# Designing a minibinder against Immunity protein 53

The target is Immunity protein 53 from Paenibacillus, or possibly one domain of it. The binder is a 77-residue miniprotein.

Target sequence: MGTDIHCFVEQKMYRYAGLDDTGIWISIDKWTKSSWAILYSERNEEAPWVVEREDMIFKDRNYNLFAILANIRNSDQMPFISEPRGLPDDVSPEIRLQMKYGDYHSTTWFTAKELLEYNWDQVFEFEDETMDGKVFIDTVNYMECSRAFLDVVKRLVARENPSNMRLIITFDS

Starting binder: MEVPVEVIFNIASFENYEEFREFVIDHLVSLLKEKVPDKSEEELKEIVKKGLKEVYEEIDPEKSRLYEGTITLNVDN

The target's site includes a stretch of strand and loop from Met13 to Ala17, another from Ile24 to Ile28, the loop residues Trp31 and Trp49, and the helical residues Glu94 and Arg159. Each round mutates the template, meaning the best design so far. All structures and binding effects here are model predictions, not experimental findings.

## Round 1: E22D, F23V, L31E

If you make E22D, F23V and L31E, predicted binding drops sharply. All lie in the binder's first helix. In the template, Phe23 rests against the target's Met13, Tyr14, Arg15 and Ile24, while Glu22 and Leu31 only graze Arg15 and Ala17. The variant cannot be placed reliably on the target. Shrinking the aromatic ring to valine is the likeliest cause, though the mutations are not separated.

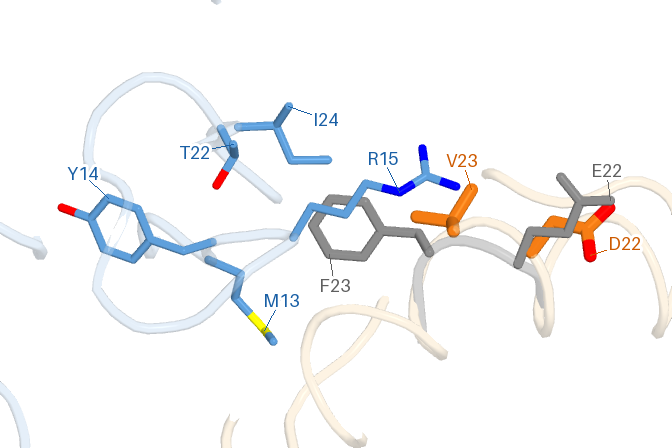
F23V and E22D overlaid on the template's pose near target Met13, Tyr14, Arg15 and Ile24, with old side chains gray, new ones orange and target residues blue. Here and below, any dashes link polar atoms that lie close in one sampled model; the discussion ignores those that don't recur across predictions.

## Round 2: F23K

Put simply, F23K is predicted to make the binder stick far less tightly. This mutation alone leaves the model without a dependable complex. Lysine probably cannot replace the ring's broad nonpolar surface, and it brings a positive charge near the target's Arg15.

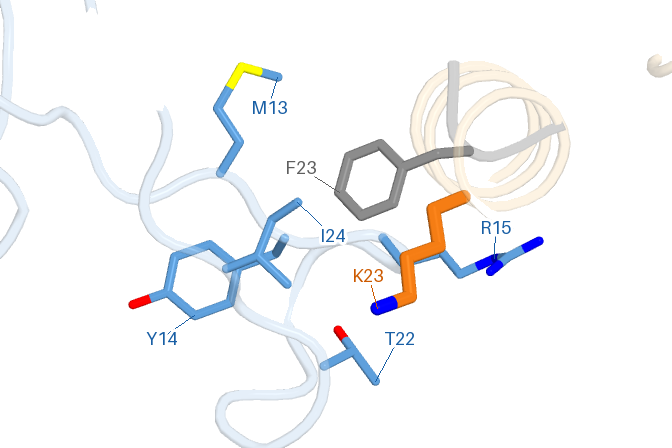
F23K overlaid on the template's pose near target Met13, Tyr14, Arg15 and Ile24.

## Round 3: S13K, T70E, I71M

Together, S13K, T70E and I71M are a major setback for predicted binding. The binder's loop residue Ser13 sits against the target's Ile26 and hydrogen-bonds to Glu94 and the Ser27 backbone. Thr70 and Ile71, in the binder's second strand, have no lasting target contact. The variant's placement is uncertain. A long lysine may not fit where serine does, although the strand mutations could also disturb the fold.

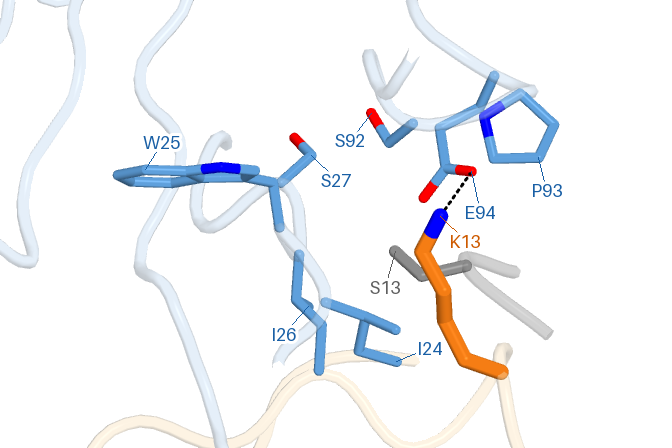
S13K with target Ile26, Ser27 and Glu94.

## Round 4: E34K

The E34K variant should bind about as well as the template. In the binder's first helix, Glu34 only brushes the target's Ala17, whereas lysine lies against it. The binder's Ser13 also gains a backbone hydrogen bond to the target's Glu94. These additions bring no clear benefit, and the template stays.

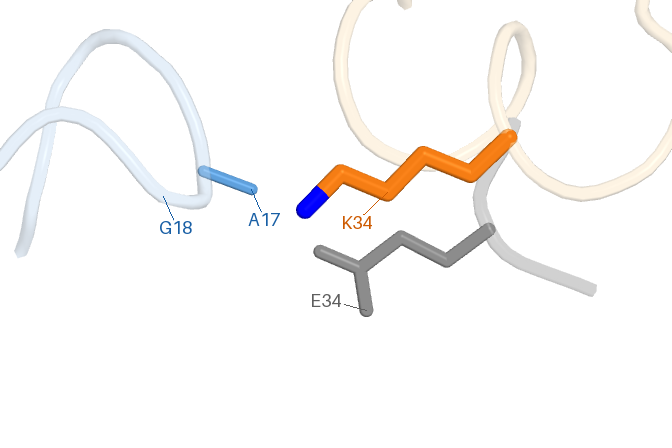
E34K beside target Ala17 and Gly18.

## Round 5: S30L, E34V, L66W

Adding S30L, E34V and L66W should make binding weaker. The binder's helical Ser30 touches the target's Tyr16 and Ala17 and hydrogen-bonds to the Ala17 backbone. Glu34 is peripheral, and Leu66, in the second strand, meets the target's Ile28. No trustworthy binding arrangement emerges. Leucine lacks serine's hydroxyl and tryptophan may crowd Ile28, so either could contribute.

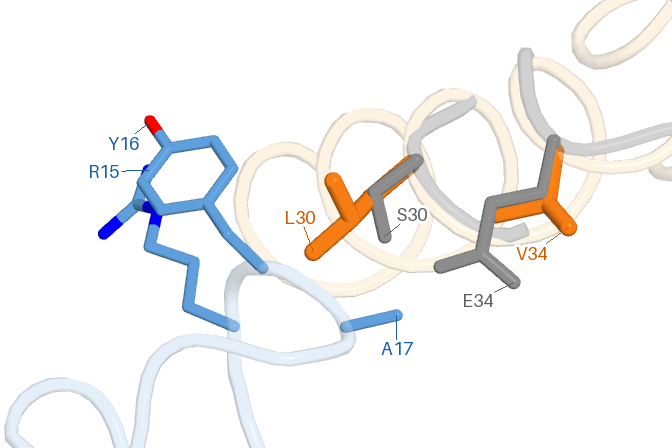
S30L and E34V overlaid on the template's pose near target Arg15, Tyr16 and Ala17.

## Round 6: E22D, D26N, S30Q

Predicted binding by the E22D, D26N, S30Q variant trails far behind the template's. The binder's Asp26, in the first helix, lies against the target's Arg15 and Tyr16, forming a salt bridge with the former and a hydrogen bond with the latter. Asparagine removes that charge, while glutamine lengthens the side chain at position 30. Both may matter more than shortening the marginal Glu22, but the complex is too uncertain to tell.

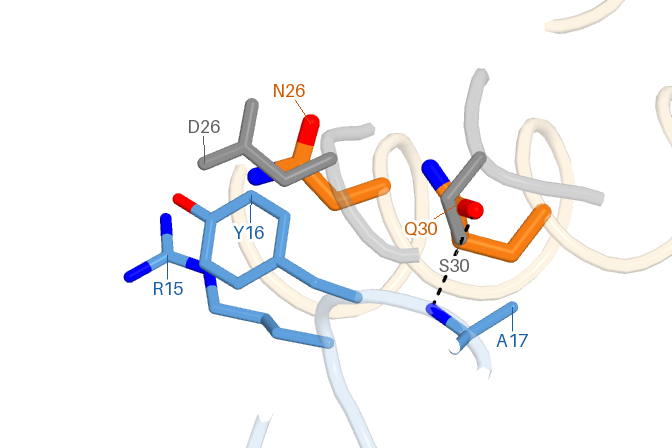
S30Q and D26N with target Arg15, Tyr16 and Ala17.

## Round 7: N10D, D26H, S64M

If you make N10D, D26H and S64M, expected binding falls steeply. Asn10, in the binder's first strand, hydrogen-bonds to the target's Glu94 and Ser27 backbone, while the loop residue Ser64 just skims Trp49. Again the model finds no convincing fit. Aspartate at position 10 may repel Glu94, and histidine at position 26 lacks the negative charge that pairs with Arg15.

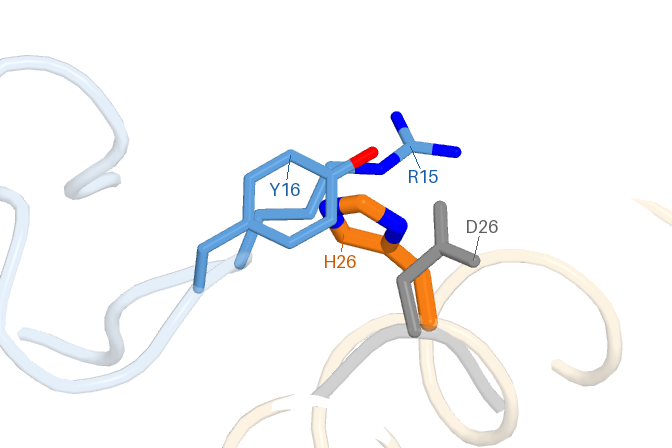
D26H overlaid on the template's pose beside target Arg15 and Tyr16.

## Round 8: R65P

Put simply, R65P should make the binder stick more tightly. Both arginine and proline at this loop position lie against the target's Trp31 and Trp49. Elsewhere, the binder's Glu62 gains a salt bridge to the target's Lys33, Ser64 a hydrogen bond to the Trp31 backbone, and Ser13 a backbone hydrogen bond to Glu94. Proline's ring suits aromatic faces, and its rigidity plausibly holds the loop in position. This variant becomes the template.

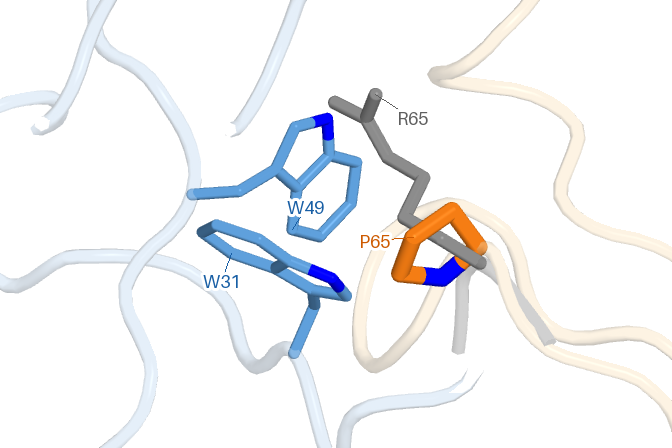
R65P beside target Trp31 and Trp49.

## Round 9: L31E

Introduced into this binder, L31E is predicted to be roughly neutral. The template's Leu31 now leans on the target's Ala17, and glutamate gives up that contact. It therefore seems dispensable, which suggests L31E was not the main problem in round 1. The template is unchanged.

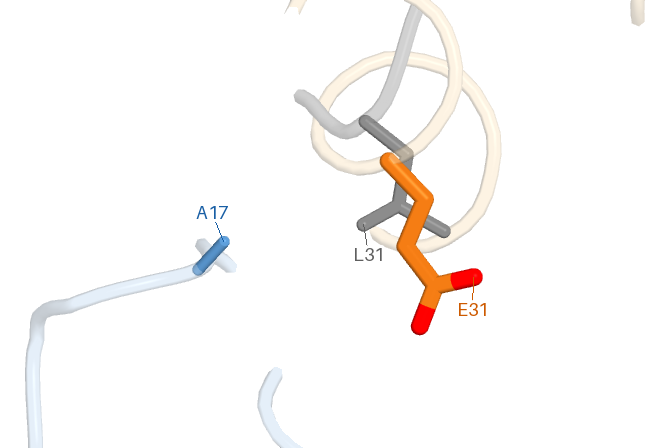
L31E beside target Ala17.

## Round 10: N10K, E22D, F23K

The N10K, E22D, F23K variant should bind far less tightly than the template. The binder gives up Asn10's hydrogen-bonding amide and Phe23's ring, and its position on the target becomes unclear. F23K was very damaging alone, so this round says little about the other mutations.

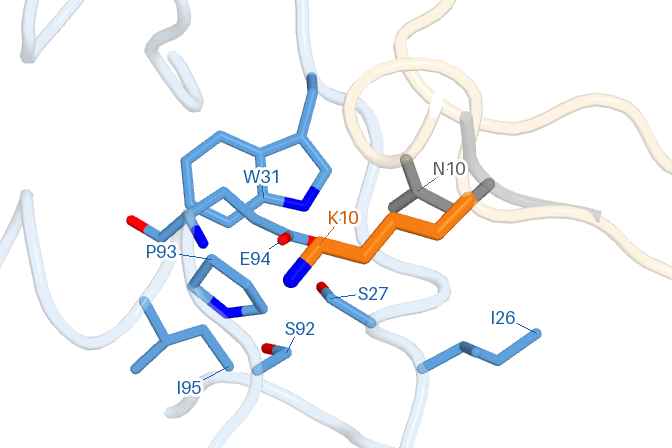
N10K overlaid on the template's pose near target Ile26, Ser27 and Glu94.

## Round 11: N10S, E22Y, P65L

Adding N10S, E22Y and P65L should make binding much weaker. No reliable complex is available to inspect. Serine may be too short to bridge the target's Ser27 and Glu94 as Asn10 does, and leucine removes proline's restraint beside the tryptophans. Tyrosine adds bulk near the target's Arg15, with unknown effect.

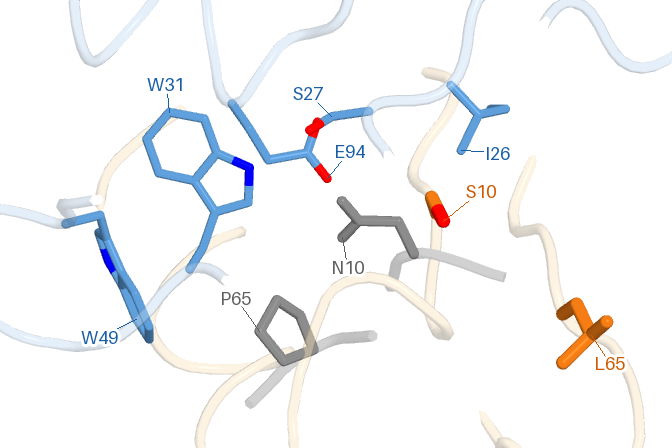
N10S and P65L with target Ser27, Trp31, Trp49 and Glu94.

## Round 12: E6I, N10Y, A12M

Modelled binding by the E6I, N10Y, A12M variant falls far short of the template's. Glu6, in the binder's first strand, pairs with the target's Arg159 in the starting design but has no stable contact in this template. The loop residue Ala12 touches the target's Glu94. The variant's placement is unresolved, and putting a bulky tyrosine in Asn10's polar niche is a plausible cause.

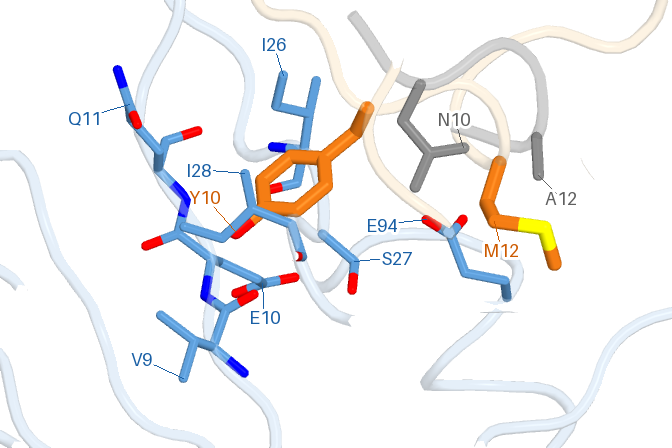
N10Y and A12M overlaid on the template's pose near target Ile26, Ser27 and Glu94.

## Round 13: P4E, A12L, E62S

If you make P4E, A12L and E62S, predicted binding goes up. The binder's Leu12 keeps alanine's contact with the target's Glu94 and also reaches Trp31 and Trp49. Position 4, in the first strand, stays out of contact. Ser62 loses the Lys33 salt bridge and only brushes Trp49.

Elsewhere, the binder's Asn10 settles against Ile26, while Phe9 leaves Met13 and Ser64 loses its bond to Trp31. Leucine's coverage of the tryptophans probably outweighs these losses, though it is not tested alone. All three mutations enter the template.

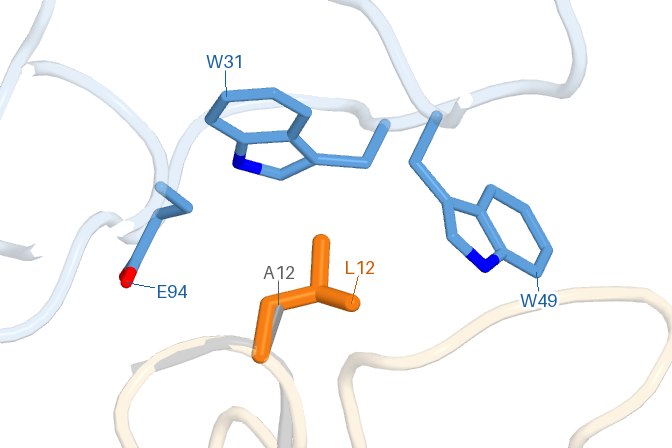
A12L with target Trp31, Trp49 and Glu94.

## Round 14: I8L, F20M, E34K

Put simply, I8L, F20M and E34K are expected to make the binder stick more tightly. In the binder's first strand, Ile8 touches the target's Ile28, whereas leucine also reaches Gln11, Met13 and Ile26. Leucine branches farther from the backbone, which may suit this largely nonpolar patch. Helical position 20 makes no persistent contact either way, and Lys34 again meets Ala17. Since E34K was neutral earlier, I8L is the likeliest contributor, although it is not isolated. All three are carried forward.

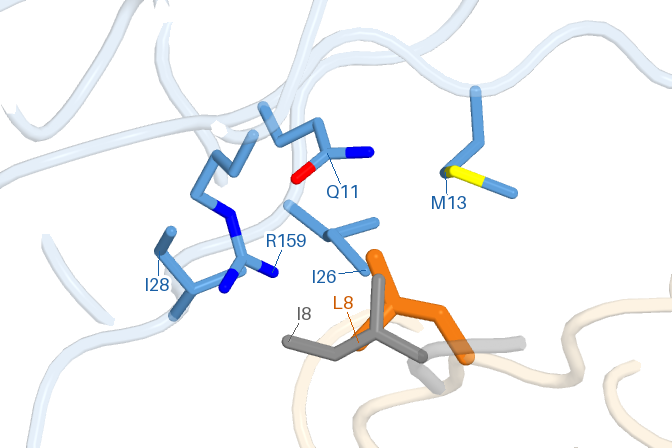
I8L with target Gln11, Met13, Ile26 and Ile28.

## Round 15: N10L, D26R, P65E

Introduced together, N10L, D26R and P65E are a severe setback for predicted binding. Leucine cannot make Asn10's side-chain hydrogen bonds, arginine would face the target's like-charged Arg15, and glutamate replaces the ring beside the tryptophans. Any of these could explain why the model no longer places the binder with confidence.

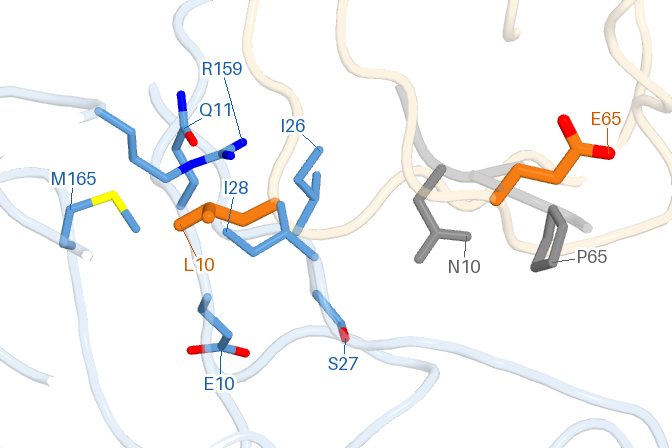
N10L and P65E overlaid on the template's pose, with target Ile26, Ser27 and Ile28.

## Round 16: E4P, D26E, P65R

The E4P, D26E, P65R variant should bind less tightly than the template. The binder's position 4 remains out of contact, and Glu26 preserves aspartate's interactions with the target's Arg15 and Tyr16. Arg65, however, no longer holds Trp31 and Trp49. Reversing round 8's mutation is the most likely cause, though a cost from the others cannot be excluded.

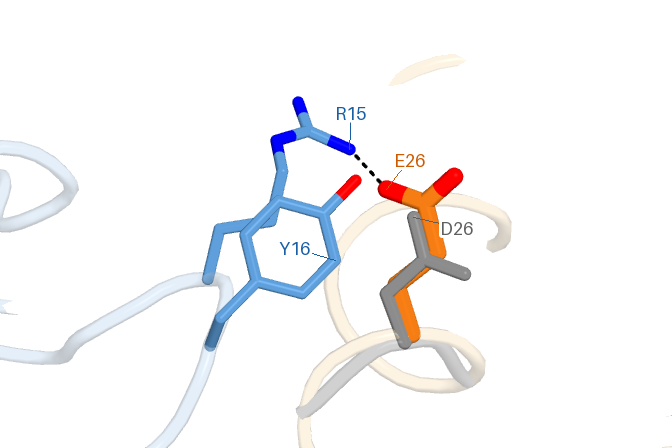
D26E beside target Arg15 and Tyr16.

## The final design

The best design comes from round 14 and is predicted to bind far better than the start, with a confidently modelled interface. It carries P4E, I8L, A12L, F20M, E34K, E62S and R65P.

Final binder: MEVEVEVLFNILSFENYEEMREFVIDHLVSLLKKKVPDKSEEELKEIVKKGLKEVYEEIDPSKSPLYEGTITLNVDN

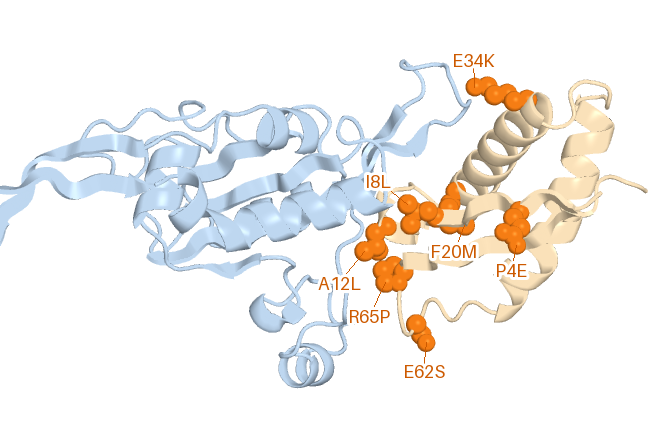
The final complex, with the target pale blue, the binder pale orange and side chains that differ from the start as orange spheres.

## What this target wants

The predictions favor nonpolar coverage of the target's hydrophobic patches. The binder's Phe23 lies over Met13 and Ile24, Leu8 reaches Ile26 and Ile28, and Leu12 and Pro65 cover Trp31 and Trp49. Phe14 and Leu66 add support at Ile24 and Ile28. Single mutations back only Phe23 and Pro65 among these.

They also favor compact polar residues: the binder's Asn10 for the target's Ser27 and Glu94, Ser13 for Glu94, and Ser30 for the Ala17 backbone. Position 26 appears to need an acid facing Arg15 and Tyr16. The binder's His27 bonds to the Tyr14 and Arg15 backbone, and Glu68 pairs with Arg159, though neither is tested. Positions 31 and 34 tolerate changes in charge.

The models argue against a small or charged residue at position 23, losing Pro65, removing the acid at 26, replacing Asn10 or enlarging Ser13 or Ser30. The warnings for positions 10, 13, 26 and 30 are less certain because they rest on combined mutations.